Side-chain swaps in a nanobody designed against MazF

The target was MazF, an mRNA interferase, which is a bacterial toxin that cuts RNA. The site was a stretch of strands and loops bordered by helical residues, mixing charged and hydrophobic side chains. All structures and binding effects here were computed, and none was measured.

Target sequence: MRRGQVWRIPTVGRERTVLVVGADEVTALYGQALCVVVHEPGAFPESLVTVPLTEPVQGVVGVPDVAGFRQARFDHGKLLGRVDTDTMERVEIALRAILEL

Starting nanobody: EVQLVESGGGLVQAGGSLRLSCAASGSTISGHNVGWYRQAPGKQRVVVASIYFLNFIVYSNSVKGRFTISRDNAKNTVYLQMNSLKPEDTAVYYCWLQVTGDDEYWGQGTQVTVSS

Folding the sequences together gives this model.
Amino acid sequence: MRRGQVWRIPTVGRERTVLVVGADEVTALYGQALCVVVHEPGAFPESLVTVPLTEPVQGVVGVPDVAGFRQARFDHGKLLGRVDTDTMERVEIALRAILEL
Amino acid sequence: EVQLVESGGGLVQAGGSLRLSCAASGSTISGHNVGWYRQAPGKQRVVVASIYFLNFIVYSNSVKGRFTISRDNAKNTVYLQMNSLKPEDTAVYYCWLQVTGDDEYWGQGTQVTVSS
């Protein structure tokens, strides 16, 4: 998996849709990918920290919903595609805002 | 072992209020993601309200302005104040704790039924 990709991955008790936001080199070094969780369309109102997604799947990213996932989850997952550049930039802006960078 | 125990569900008339509580044991809620999900019959379990790291609070569109999530770290307890309840809010409400992306925990759920 790589930064900017959206995956559907198995976790205990449910399937998760995630957007990889962690740097590829760090992910490779530690075997864990930092991701934001993709929720169903319209789950959250638009805001500085919630970003709608139209491709590769329809949904909404609540950027504060960020977590690490083990690489093994992706070994049994499905790559759905990559987010477009504008969407990724909005996610990056939200990440900077919640971290005060 | 991590356990989440919900309470406060029940039957209430439309326009009424309920307060849900979730007592956690086996892990602290401080520093972790916590929240409330709900599942209506025949539908997927969906997020209602969450407190994320650095105390970012996010509400779903369907409950924003009516529900309030809070937590008391000293009591290791998460709350959901539900006001102006609608029949559409009828569901099983689950407490949620996420320690990592891979390690999340659920309560057994509490039924909320809103009659018209």

Residues are numbered sequentially along each chain, not by an antibody scheme. Every swap was in the nanobody and was made on the incumbent, the best design up to that point.

1. The first design combined Tyr52→Ala, Gly101→Thr and Asp103→Ala. In CDR2, Tyr52 had rested on the target's Pro64 and Asp65. In CDR3, Gly101 had hydrogen-bonded backbone to backbone with target Gly68, and Asp103 had grazed target Arg70. Predicted affinity fell sharply, and no reliable complex emerged. Stripping the ring from position 52 plausibly removed useful packing, though the other swaps may have contributed.

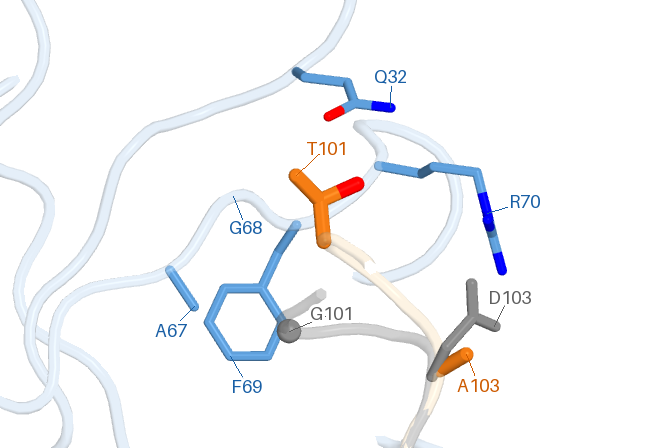
Gly101→Thr and Asp103→Ala are laid onto the earlier pose near target Gly68 and Arg70, with old side chains gray, new ones orange and target residues blue. In every panel, a dashed line is a polar contact in that particular model; the discussion ignores those that don't recur across predictions.

2. Next came Asn33→Arg, Leu54→Ile, Gln98→Tyr and Asp103→Glu. Gln98 had hydrogen-bonded to target Arg16. The others had only brushed MazF: Asn33 (CDR1) at Asp65 and Val66, Leu54 at Ile98, and Asp103 at Arg70. Predicted binding was greatly reduced, and the nanobody's placement became uncertain. The bulkier residues at 33 and 98 may have crowded the interface.

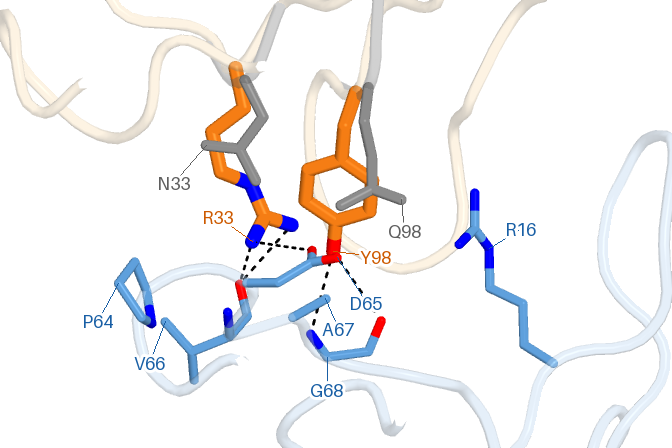
Asn33→Arg and Gln98→Tyr are shown with target Arg16, Asp65 and Val66.

3. This design paired His32→Tyr with Glu104→Asp. His32 had no stable partner, while Glu104 had formed salt bridges with the target's Arg14 and Arg16. The modelled interaction got weaker. Tyr32 found no partner either, and Asp104 kept only the Arg16 bridge, perhaps because its shorter side chain had less reach. The starting design remained the incumbent.

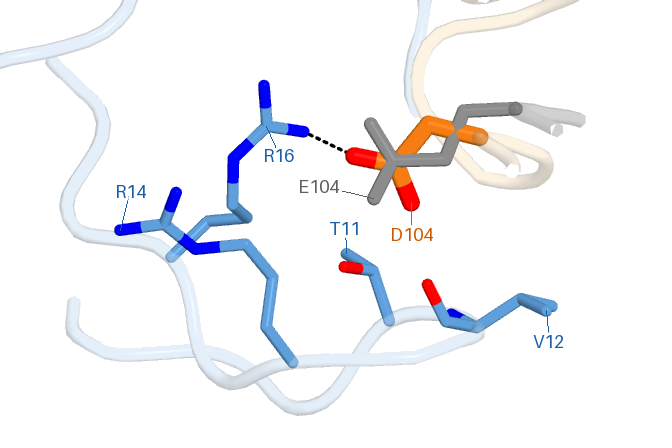
Glu104→Asp is shown with target Arg14 and Arg16.

4. Leu54→Phe and Tyr59→Arg changed CDR2 residues in marginal contact, Leu54 with target Ile98 and Tyr59 with target Ala43, Phe44 and Pro45. Predicted affinity rose substantially, and this became the incumbent. Phe54 lay against target Pro64, Val66 and Ile98, taking over the Val66 and Ile98 contacts from its neighbor Phe53. Arg59 merely skimmed target Pro45, while framework residues Gln44 and Val47 gained hydrogen bonds to the target backbone at Pro41 and Ala43. The ring probably suited the hydrophobic patch, but neither swap was tested alone.

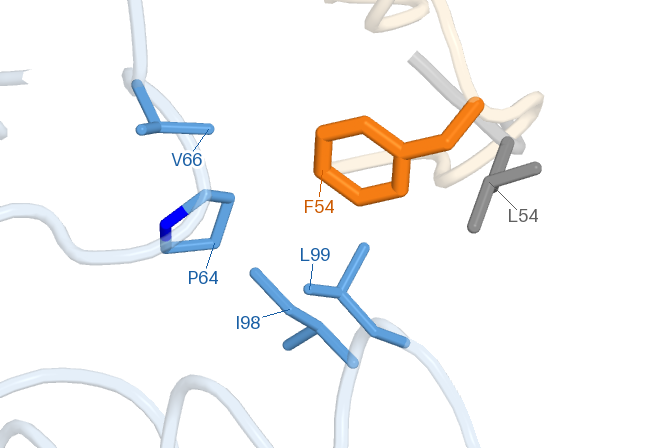
Leu54→Phe is shown with target Pro64, Val66, Ile98 and Leu99.

5. The swaps here were Phe56→Asn and Gly101→Phe. Phe56 had covered the target's Val49, Pro64 and Ile98, and the Gly101 backbone had hydrogen-bonded to target Arg16 and Gly68. Together they were predicted to weaken binding markedly. The nanobody shifted, with Asn56 retaining only Pro64 and Phe101 meeting target Leu34 and Gly68. New hydrogen bonds elsewhere apparently did not make up for the lost packing and the framework bonds to target Pro41 and Ala43.

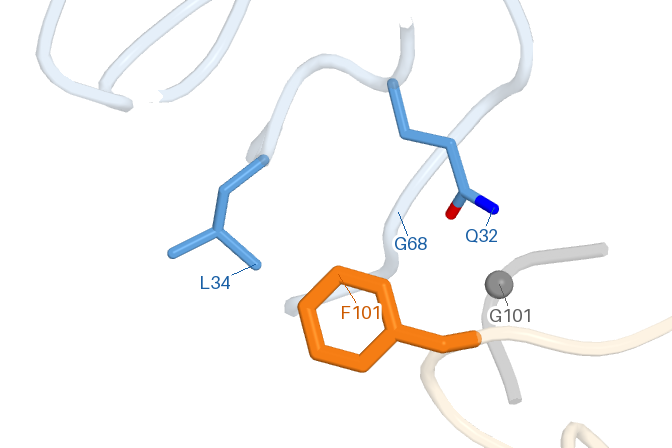
Gly101→Phe is shown with target Gln32, Leu34 and Gly68, with the old binder laid onto the new pose.

6. Phe56→Asn and Gly101→Phe were tried again, now with Arg59→Tyr and Gln98→Arg. Arg59 had skimmed target Pro45, and Gln98 had hydrogen-bonded to target Arg16. Predicted binding was improved, and the new incumbent carried all these swaps. In a shifted pose, Arg98 formed a salt bridge with target Asp65 and leaned on Ala67, despite sitting near the like-charged Arg16. Phe101 lay against target Gln32 and Arg70, Asn56 touched Pro64, and Tyr59 made only glancing contact. The contrast with design 5 pointed to Arg98, Tyr59 or both, with the new salt bridge the likelier explanation.

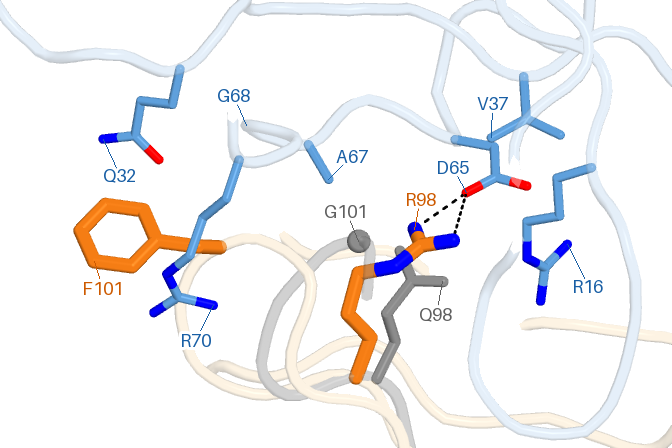
Gln98→Arg and Gly101→Phe are shown with target Arg16, Gln32, Asp65, Ala67 and Arg70.

7. Tyr52→Asp, Trp96→Tyr and Arg98→Pro all sat near target Asp65. Tyr52 had rested on it and Pro64, Trp96 had grazed it and Arg16, and Arg98 had paired with its charge. The combination was expected to hurt badly, and it gave no dependable docking. Proline could not make the salt bridge, and Asp52 probably put acid beside acid.

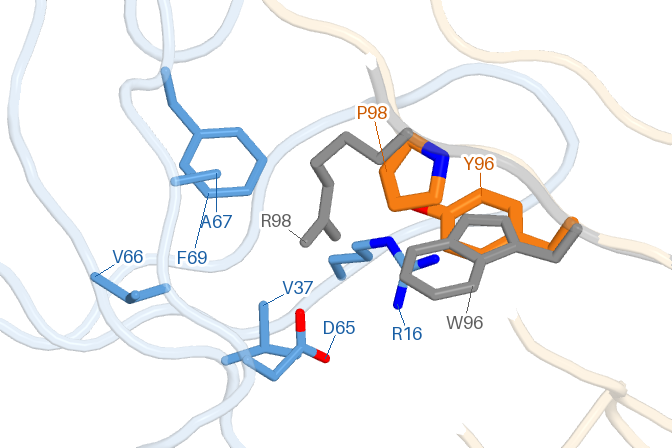
Arg98→Pro and Trp96→Tyr are laid onto the earlier pose near target Arg16 and Asp65.

8. Tyr52→Pro and Asp103→Thr replaced the ring over target Pro64 and Asp65 and an acid that by now formed a salt bridge with target Arg70. Predicted affinity dropped steeply, with no trustworthy binding mode. Threonine lacked the charge, and proline may have distorted CDR2 as well as covering less surface.

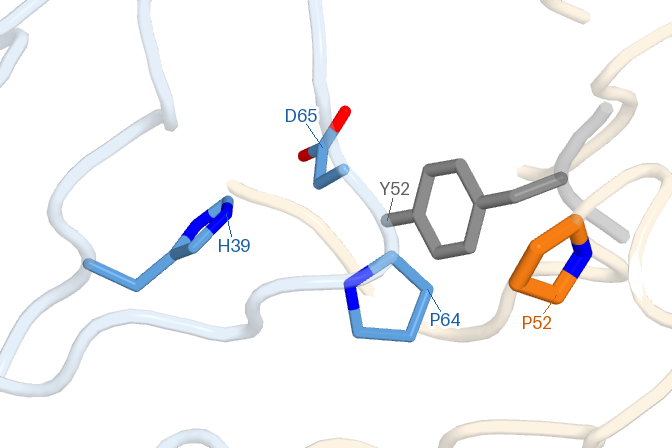
Tyr52→Pro is shown with target His39, Pro64 and Asp65.

9. This design made Asn33→Ile, Asp102→Tyr, Asp103→Glu and Glu104→Gln. Asp102 had formed salt bridges with the target's Arg70 and Arg73, touched Phe69, and made backbone hydrogen bonds along that strand. Asp103 had paired with target Arg70 and Glu104 with Arg16, while Asn33 had brushed Val66. The modelled interaction got much weaker, and its geometry was unresolved. Removing negative charge opposite an arginine-rich surface was the likely cause.

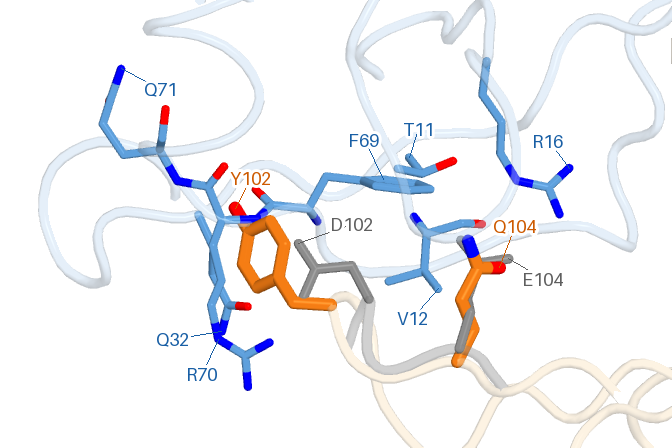
Asp102→Tyr and Glu104→Gln are laid onto the earlier pose near target Arg16, Phe69 and Arg70.

10. Phe54→Leu accompanied Asp102→Gln and Glu104→Gln. Phe54 had by now settled against target Leu99, and the acids had engaged target Arg70, Arg73 and Arg16. Predicted binding was heavily reduced, and no convincing complex formed. Glutamine can hydrogen-bond but carries no charge, so polarity alone was apparently insufficient.

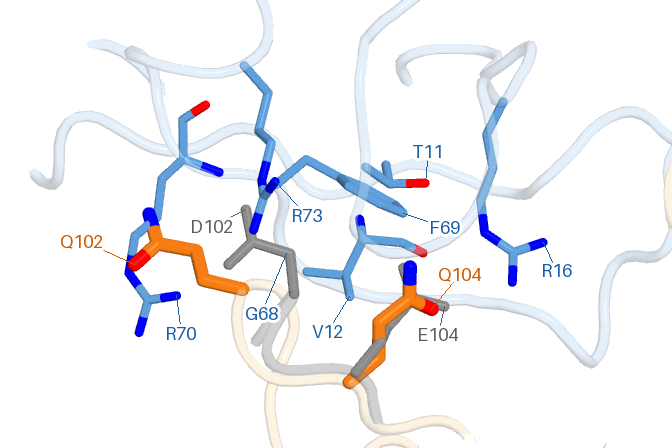
Asp102→Gln and Glu104→Gln are laid onto the earlier pose near target Arg16, Arg70 and Arg73.

11. Asn56→Phe and Phe101→Gly restored starting residues, alongside Glu104→Asp. Asn56 had touched target Pro64, Phe101 had covered Gln32 and Arg70, and Glu104 had paired with Arg16. Predicted affinity fell. Phe56 added target Ile98 and Asp104 kept its salt bridge, but Gly101 only skimmed target Ala67 and Gly68. In this pose, the ring at 101 may have mattered more than one at 56.

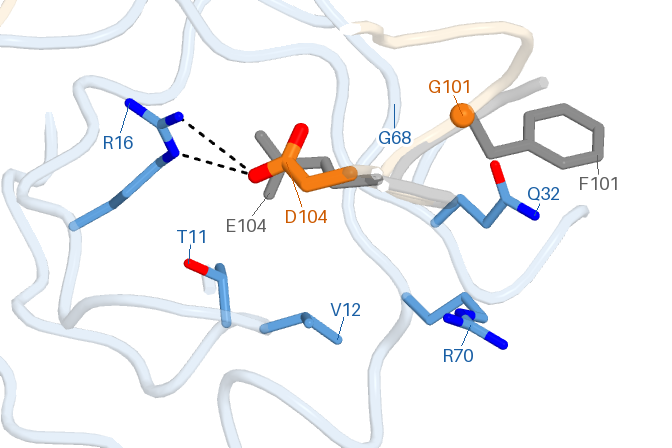
Phe101→Gly and Glu104→Asp are shown with target Arg16, Gln32, Gly68 and Arg70.

12. Tyr52→Trp and Arg98→Trp changed the residues that had met the target's Pro64, Asp65 and Ala67. They were predicted to weaken binding severely, leaving no credible placement. The Asp65 salt bridge was no longer possible, and the large indole rings may not have fitted.

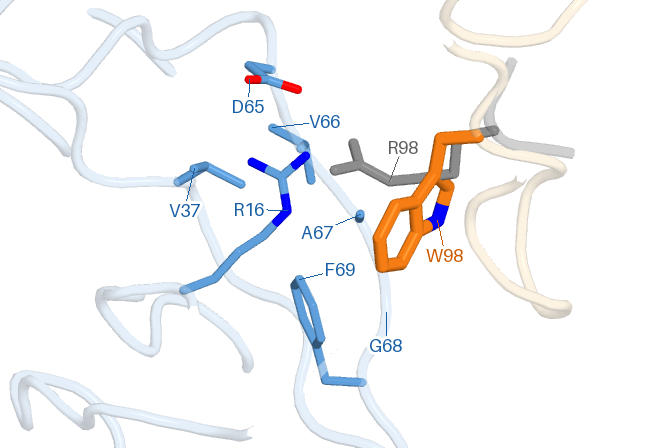
Arg98→Trp is shown with target Arg16, Asp65 and Ala67.

13. Phe101→Met, Asp103→Asn and Glu104→Val all fell in CDR3. The old residues had respectively covered target Gln32 and Arg70, paired with Arg70, and paired with Arg16. Predicted affinity fell a long way, and the model could not place the nanobody firmly. Keeping Asp102 was not enough, probably because its neighbors had lost their charge.

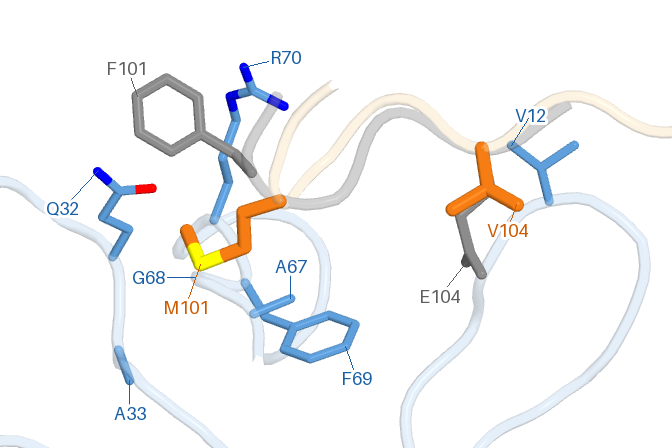
Phe101→Met and Glu104→Val are laid onto the earlier pose near target Val12, Gln32 and Arg70.

14. This design combined Asn33→Ser, Phe54→Leu and Val58→Leu. Asn33 had brushed target Val66, Phe54 had rested on Leu99, and Val58, in CDR2, on Phe44. The modelled interaction got stronger, making this the incumbent. Leu58 kept target Phe44 and also reached Thr50, Gly62 and Pro64. Leu54 met target Ile98, and Ser33 had no lasting contact. Fuller packing by the longer side chain at 58 was the most plausible reason, though it was not isolated.

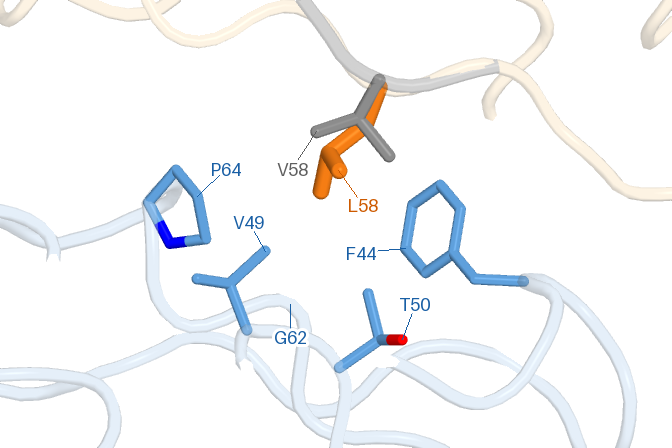
Val58→Leu is shown with target Phe44, Thr50, Gly62 and Pro64.

15. Next were Tyr52→Arg, Asn56→Tyr, Phe101→Trp and Asp103→Glu. On the target, Tyr52 had touched Pro64 and Asp65, Asn56 Pro64 and Ile98, and Phe101 Gln32 and Arg70, while Asp103 had bridged to Arg70. Predicted binding was sharply reduced. Arg52 gained a salt bridge with target Asp65, and Tyr56 kept the old partners. However, Trp101 traded Arg70 for Gly68, Glu103 lost the bridge, and Leu54 and Leu58 shed some packing. The looser hold on target Arg70 may have outweighed the gain.

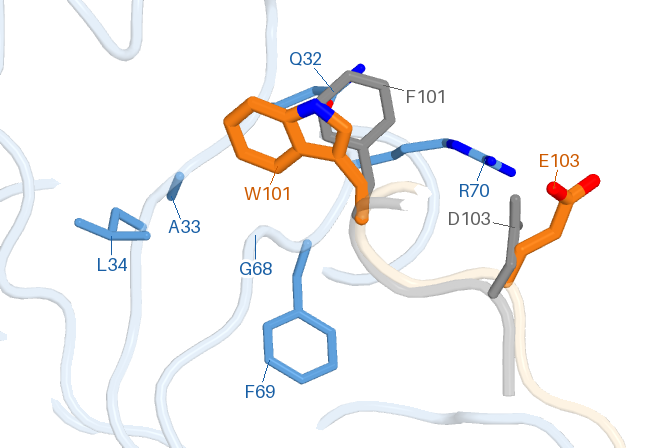
Phe101→Trp and Asp103→Glu are shown with target Gln32, Gly68 and Arg70.

16. Phe53→Tyr and Leu54→Tyr altered CDR2 residues that had lain against target Val66 and Ile98, respectively. The pair was expected to hurt considerably, and it yielded no reliable structure of the complex. Since phenylalanine had been accommodated at both positions, the hydroxyl groups may have been unwelcome on this hydrophobic patch.

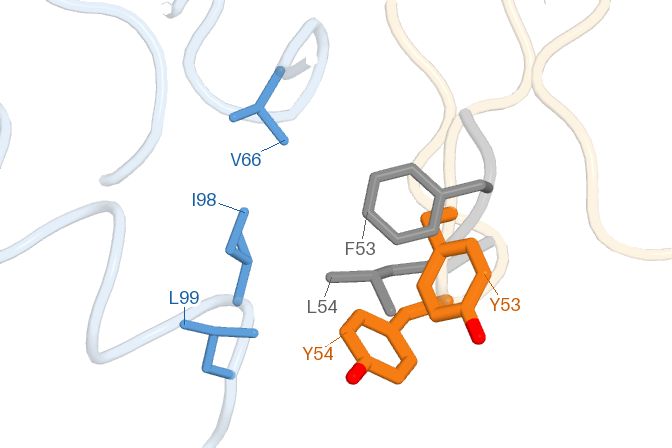
Phe53→Tyr and Leu54→Tyr are laid onto the earlier pose near target Val66, Ile98 and Leu99.

17. Leu58→Phe came with Phe101→Gly and Asp102→Leu. Leu58 had nestled among target Phe44, Thr50, Gly62 and Pro64, Phe101 had covered Gln32 and Arg70, and Asp102 had bridged to Arg70 and Arg73. Predicted affinity plunged, and the docking was uncertain. Leucine resembles aspartate in shape but is uncharged, which may explain much of the loss.

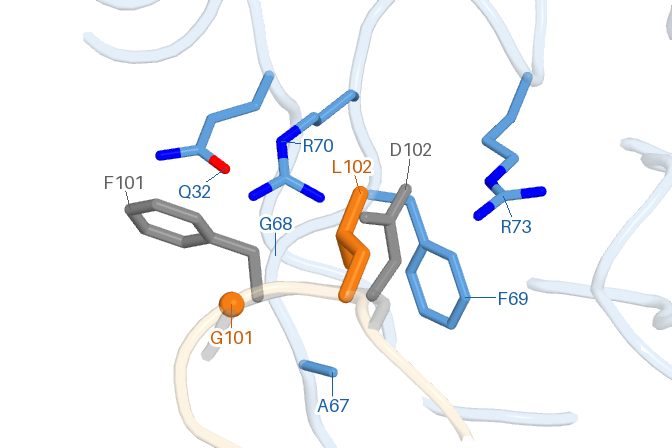
Asp102→Leu and Phe101→Gly are laid onto the earlier pose near target Gln32, Arg70 and Arg73.

18. Leu58→Trp was combined with Asp102→Gln and Glu104→Gln. Leu58 had filled the space beside target Phe44 and Pro64, and the acids had paired with target Arg70, Arg73 and Arg16. The modelled interaction got far weaker, without a settled binding mode. The same glutamines had appeared in design 10, so lost charge was again suspect and tryptophan could not be judged separately.

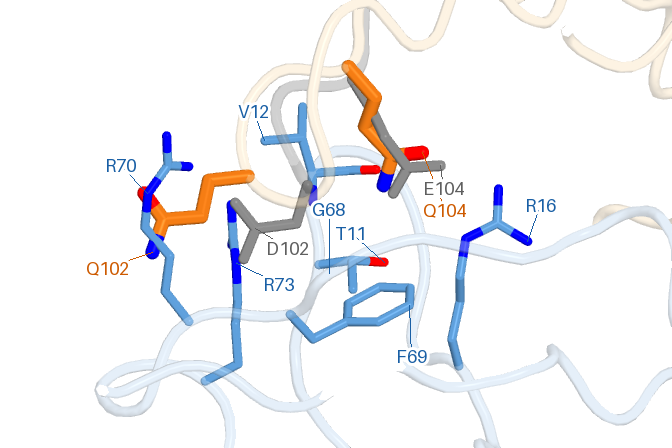
Asp102→Gln and Glu104→Gln are laid onto the earlier pose near target Arg16, Arg70 and Arg73.

Design 14 was the best overall, with a confidently modelled interface and predicted binding much improved over the start. It carried Asn33→Ser, Phe56→Asn, Val58→Leu, Gln98→Arg and Gly101→Phe, while positions 54 and 59 had returned to their starting residues.

Final nanobody: EVQLVESGGGLVQAGGSLRLSCAASGSTISGHSVGWYRQAPGKQRVVVASIYFLNNILYSNSVKGRFTISRDNAKNTVYLQMNSLKPEDTAVYYCWLRVTFDDEYWGQGTQVTVSS

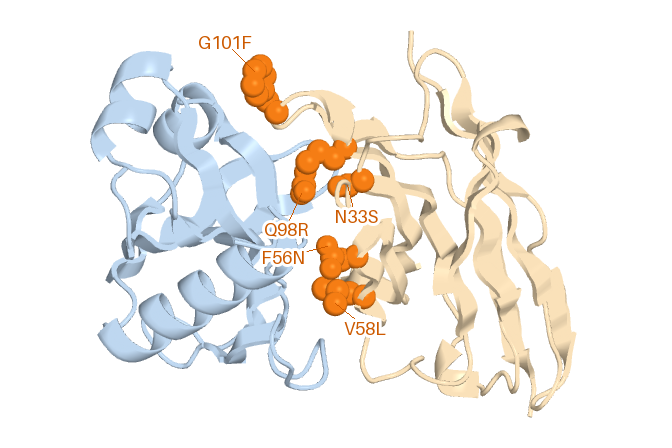
The whole final complex is shown with the target pale blue, the binder pale orange, and side chains that differ from the start as orange spheres.

Because swaps always came in groups, the lessons were inferences. In CDR3, the predictions favored nanobody Asp102, Asp103 and Glu104 facing the target's Arg70, Arg73 and Arg16. They also favored Phe101 against target Gln32 and Arg70 when accompanied by Tyr59 and by Arg98, which reached target Asp65. In CDR2 they favored Tyr52 over target Pro64 and Asp65, Phe53 on Val66, leucine or phenylalanine at 54 near Ile98, and Leu58 beside Phe44, with a small polar Asn56 tolerated. Framework residues Val47 and Asn61, left unchanged throughout, held the target loop around Phe44.

Predicted binding was reduced in every design that replaced Tyr52, removed Arg98, or neutralized or resized one of the CDR3 acids. Those changes, along with paired tyrosines at 53 and 54, were the ones to avoid.